# Side-chain swaps in a minibinder against a minor capsid protein

The binder covered a surface of the minor capsid protein made of an N-terminal helix, a face of strands bearing aromatic and aliphatic side chains, and neighboring loops. The starting design, a helical minibinder of 64 residues, met this surface mainly with its first two helices.

Target: MESKIRHQYDALLALQPVGTAAVTADGSSVNAVDIYRIANGRGDVAGRYGIGSFDIVFYFKAATTGGATPETYTINVVTTDAAGANPVVQETFTVESNMIGDPYVLAFHPASLKLKDADAAKVKLTIDVAGTAPSLDFYAFVAPHSHQ

Starting binder: HEEEDEYSEGREMFELQMIIIEGYVKLEKKKGVTAEEFQQYLEYALDNFDSLEEMRDYLEKLAQ

All structures and effects on binding described here were computed, not measured. Each variant was built on the reference, the best design up to that point, and compared with it. Swaps always name binder residues.

## 1. Q17->G/F49->A

This pair was computed to be favorable. Q17, in helix 1, had packed on the target's F141, whereas glycine only grazed F141 and L12. In a loop, F49 had made a backbone hydrogen bond to target S3, which alanine merely brushed. Smaller side chains may have eased crowding, though the contacts, mostly losses, did not explain the gain. This variant became the reference.

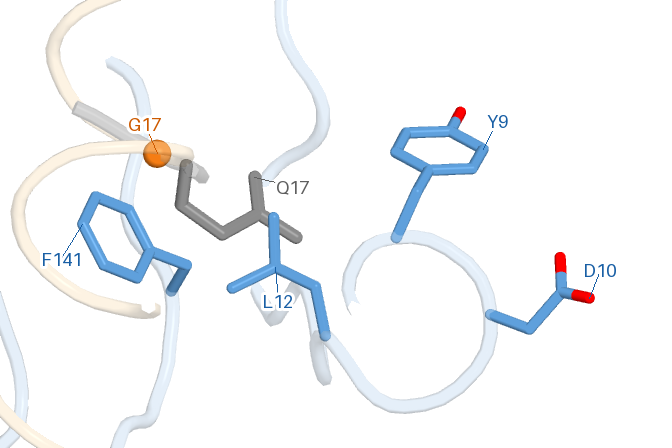
Q17->G near target L12 and F141, with the old side chain in gray, the new one in orange and target residues in blue. Throughout, dashed lines are the polar contacts of just the one model drawn; a bond that most other predictions lack is treated as absent in the text.

## 2. Y24->H/L46->Q

Computed binding went down. In helix 1, Y24 had rested on target V18, G19 and Y139; histidine hydrogen-bonded to Y139 but lost G19. In helix 2, glutamine kept L46's packing on target R6 and Y9 without its backbone bond to S3. More polar side chains may have suited these packing sites less well.

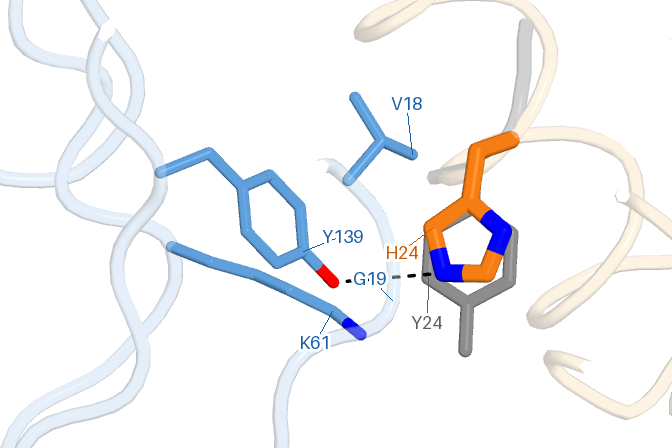
Y24->H with target V18, G19 and Y139.

## 3. R11->V/L42->I

Predicted binding was essentially unchanged, and the reference stayed. Position 11, in helix 1, only skimmed the target near S146 with either side chain. In helix 2, isoleucine packed on target Y9 as leucine had, suggesting that either aliphatic shape could serve against that ring.

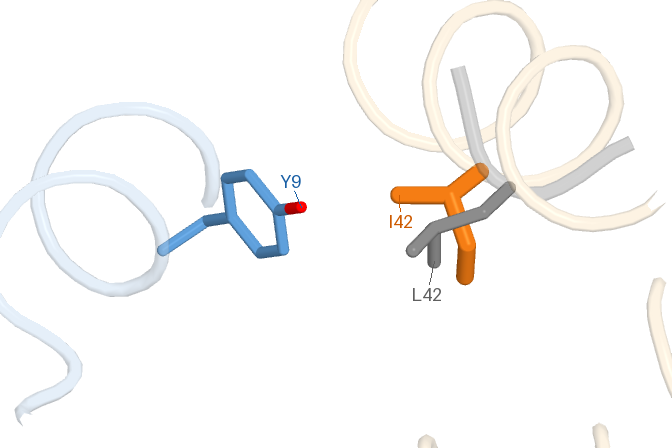
L42->I beside target Y9.

## 4. F14->S/Y24->S

This variant was a far poorer predicted binder. Both helix 1 rings had lain against the target, F14 on V57 and P103, and Y24 on V18, G19 and Y139. The short, polar serines hardly reached these surfaces, so lost hydrophobic burial was the likely cost.

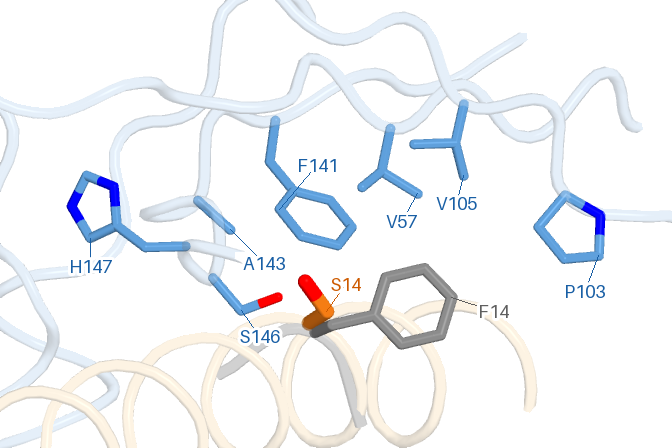
F14->S with target V57, P103 and F141.

## 5. M18->Y/D50->N

These swaps were predicted to weaken binding greatly. M18, in helix 1, had packed on target P103 and F141, while tyrosine kept only P103. Loop position 50 remained marginal, near target I5. A rigid ring may have fitted less well than flexible methionine, although the charge removed at 50 could also have mattered.

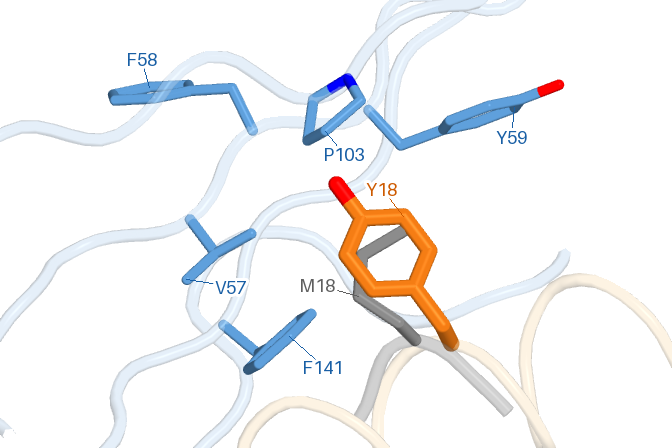
M18->Y near target P103 and F141.

## 6. Y24->F/E28->R

The combination was computed to be strongly unfavorable. No reliable bound arrangement emerged, leaving the new contacts unknown. In helix 1, phenylalanine removed the hydroxyl from the ring that had covered target V18, G19 and Y139, and arginine replaced the salt-bridge partner of target K61. Repulsion between positive charges was a plausible, unproven cause.

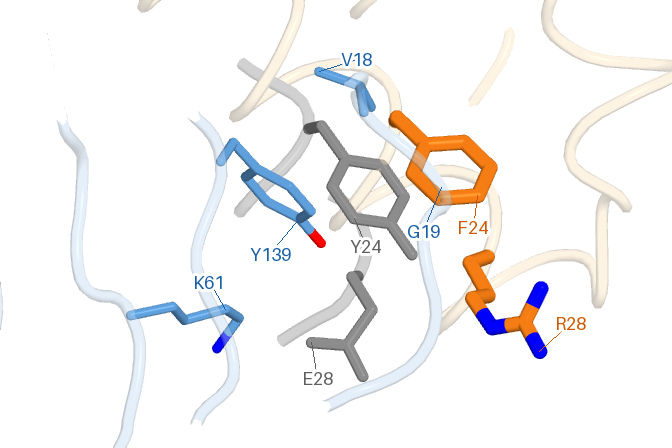
Y24->F/E28->R with target V18, G19, K61 and Y139.

## 7. F14->L/A35->D

Computed binding fell sharply, and the binder could not be placed with confidence. F14 had packed on target V57 and P103, and A35, in helix 2, on G19. Leucine offered less surface, while aspartate brought a charge to a close nonpolar contact; either could have been responsible.

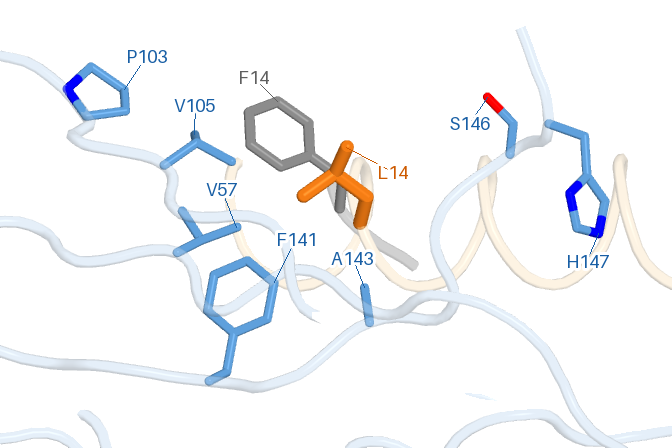
F14->L near target V57, P103 and F141.

## 8. E12->Q/I21->G

These helix 1 swaps were expected to hurt. Glutamine kept E12's hydrogen bond to target Q8 but lost its salt bridge with K4. I21 had nestled among target V18, Y59, Y139 and F141, whereas glycine scarcely met the tyrosines. The binder shifted, perhaps because that hydrophobic site had been emptied.

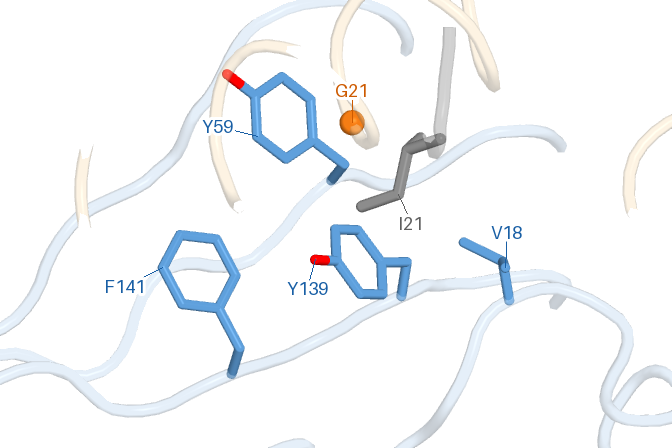
I21->G amid target V18, Y59, Y139 and F141.

## 9. Y7->Q/E28->M

Predicted binding weakened greatly, with no trustworthy bound structure. In helix 1, Y7 had packed on target S146, and E28 had paired with K61. Neutral methionine could not form that salt bridge. As in variant 6, this hinted that the acid mattered, but the lost ring was also a suspect.

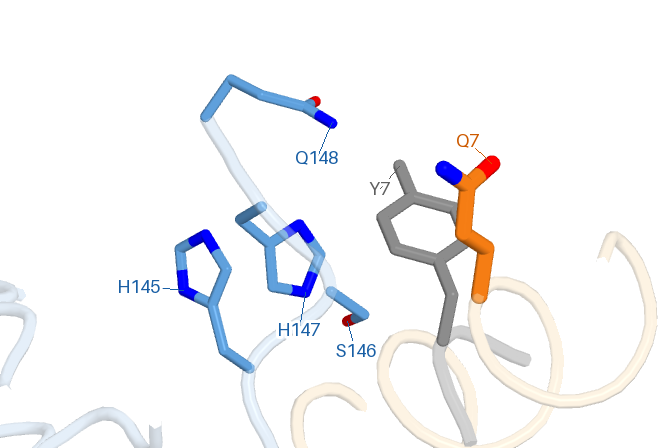
Y7->Q beside target S146 and H147.

## 10. E6->D/G17->A

The result was a much poorer predicted binder. Position 6, early in helix 1, made only glancing contacts with either acid. Alanine at 17 packed on target L12 and F141, which glycine had just grazed. Added contact was thus no guarantee of gain; even a methyl group may have crowded this spot.

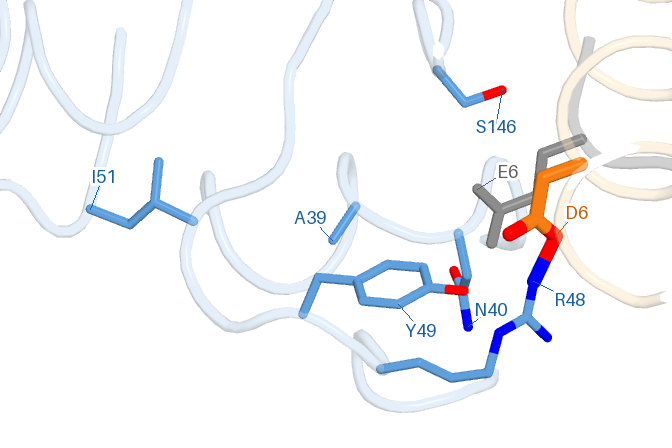
E6->D near target N40, R48 and Y49.

## 11. R11->V/I21->V

Computed binding held about level, so the reference was retained. Position 11 again stayed on the fringe, by target S146. Valine at 21 kept target V18 and Y59 while losing Y139 and F141. Set beside variant 8, this suggested that a smaller branched side chain could still fill enough of the site.

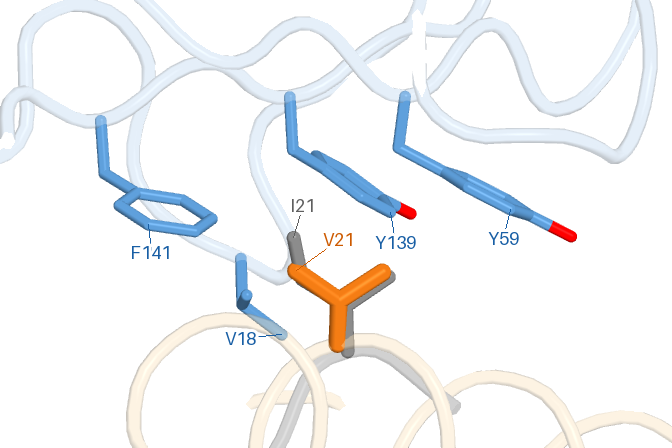
I21->V with target V18, Y59, Y139 and F141.

## 12. R11->E/E12->R

This exchange of charges in helix 1 was predicted to strengthen binding. Position 11 remained peripheral, near target S146 and Q148. Arginine at 12 gave up the salt bridge to target K4, kept a hydrogen bond to Q8 and added a backbone one. Binder M13 also gained packing on target A143. Closer engagement around Q8 may have outweighed the lost ion pair, though neither swap was tested alone. This variant became the reference, with G17 and A49 retained.

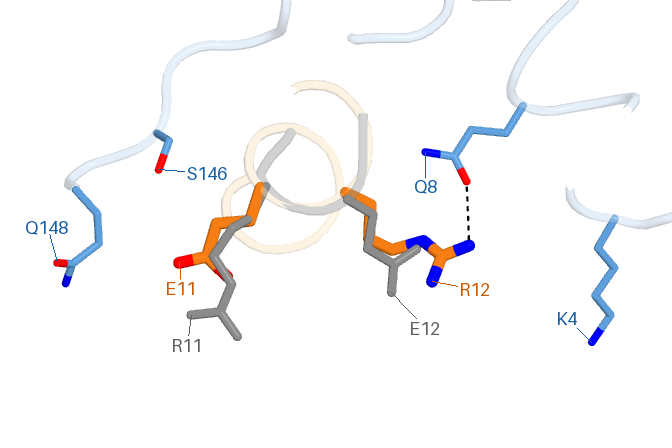
R11->E/E12->R with target K4, Q8, S146 and Q148.

## 13. M13->I/S51->T

The pair was computed to be unfavorable. M13, in helix 1, had spanned target Q8, A11, L12, A143 and P144. Shorter, branched isoleucine lost Q8 and A11, and binder R12 lost its hydrogen bonds to Q8. Loop position 51 only brushed target I5, before and after. Methionine's reach may have secured this region.

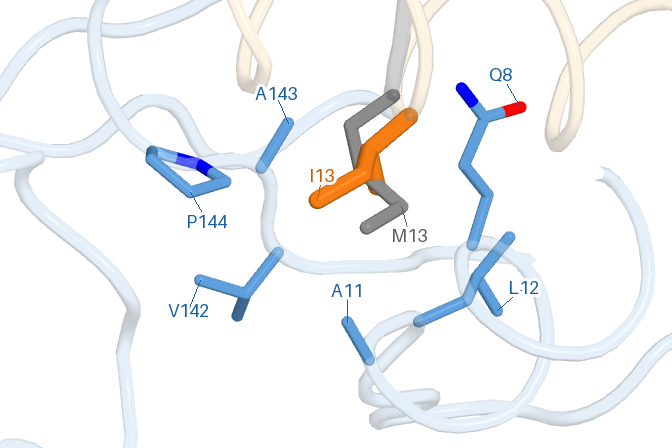
M13->I among target Q8, A11, L12, A143 and P144.

## 14. G17->E/A49->F

Computed binding dropped steeply. Glutamate at 17 pressed on target L12 and F141, an uninviting setting for a charge, while the restored phenylalanine at 49 only skirted S3, K4 and I5. Binder R12 and M13 both lost contacts with target Q8. Together with variants 1 and 10, this suggested little room at 17.

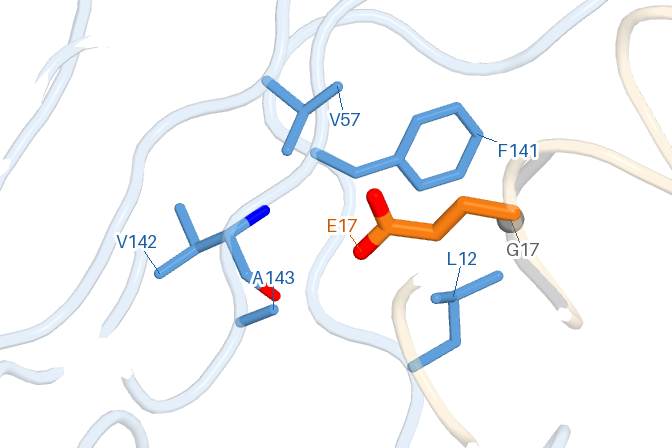
G17->E near target L12 and F141.

## 15. M13->Q/M18->I

This variant was a poorer predicted binder. Glutamine at 13 hydrogen-bonded to the backbone of target Q8, but of methionine's packing partners it kept only P144. Isoleucine at 18 still lay on target P103 and F141, and binder R12 lost a hydrogen bond to Q8. The new polar contact apparently did not repay these losses.

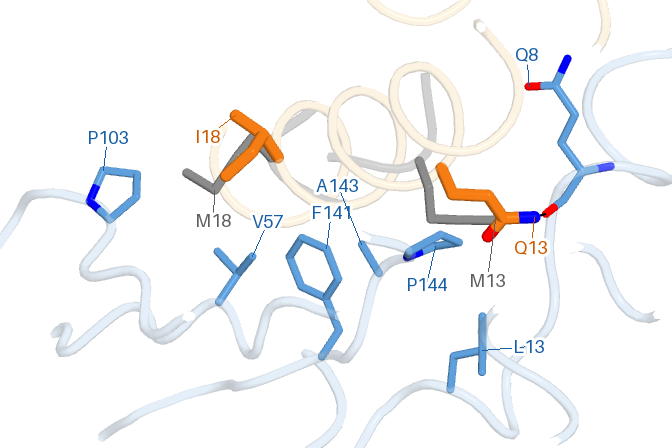
M13->Q/M18->I with target Q8, P103, F141 and P144.

## 16. E2->I/F14->M

These helix 1 swaps were expected to hurt substantially. Position 2 had no steady target contact in either form. Methionine at 14 kept phenylalanine's partner, target V57, and added D55 and F141, but binder M13 lost target L12 and A143, and R12 lost a hydrogen bond to Q8. The flat ring may have seated the helix better.

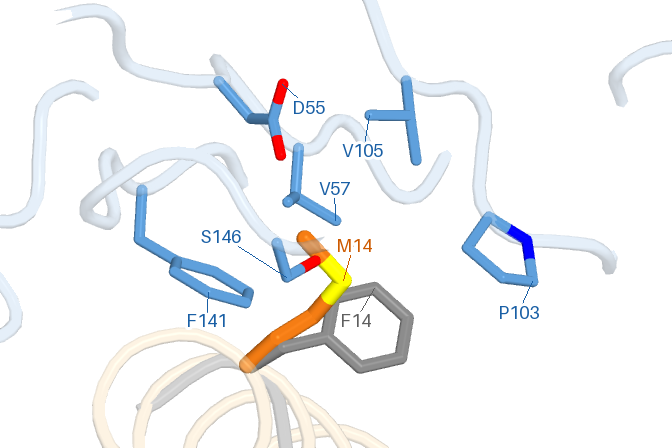
F14->M with target D55, V57 and F141.

## The final design

The best design was variant 12, carrying R11->E/E12->R/Q17->G/F49->A. It was a far better predicted binder than the start, with a confidently modelled interface.

Final binder: HEEEDEYSEGERMFELGMIIIEGYVKLEKKKGVTAEEFQQYLEYALDNADSLEEMRDYLEKLAQ

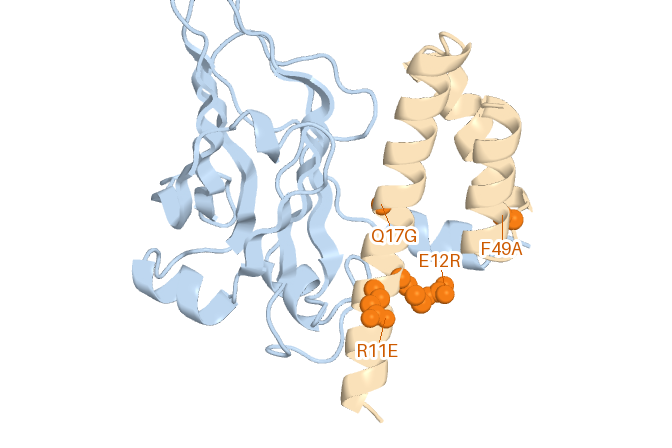
The final complex, with the target in pale blue, the binder in pale orange and side chains that differ from the start as orange spheres.

## What this target wanted from a binder

Because swaps came in pairs, preferences at single positions remained inferences. The predictions favored a largely hydrophobic face on helix 1: methionine at 13 reaching target A11, L12, A143 and P144; phenylalanine at 14 on V57; methionine at 18 on P103 and F141; isoleucine or valine at 21 by V18 and Y59; and tyrosine at 24 over V18, G19 and Y139. Glycine at 17 appeared to leave room for target F141.

At the edges, they favored arginine at 12 beside target Q8, paired with glutamate at 11, and glutamate at 28 opposite K61. In helix 2, leucine or isoleucine at 42 and leucine at 46 covered target Y9, while binder E43 and D47, never varied, formed salt bridges with target R6.

The predictions argued against enlarging position 17, replacing the methionines or the rings at 14 and 24, emptying position 21 and removing the acid at 28.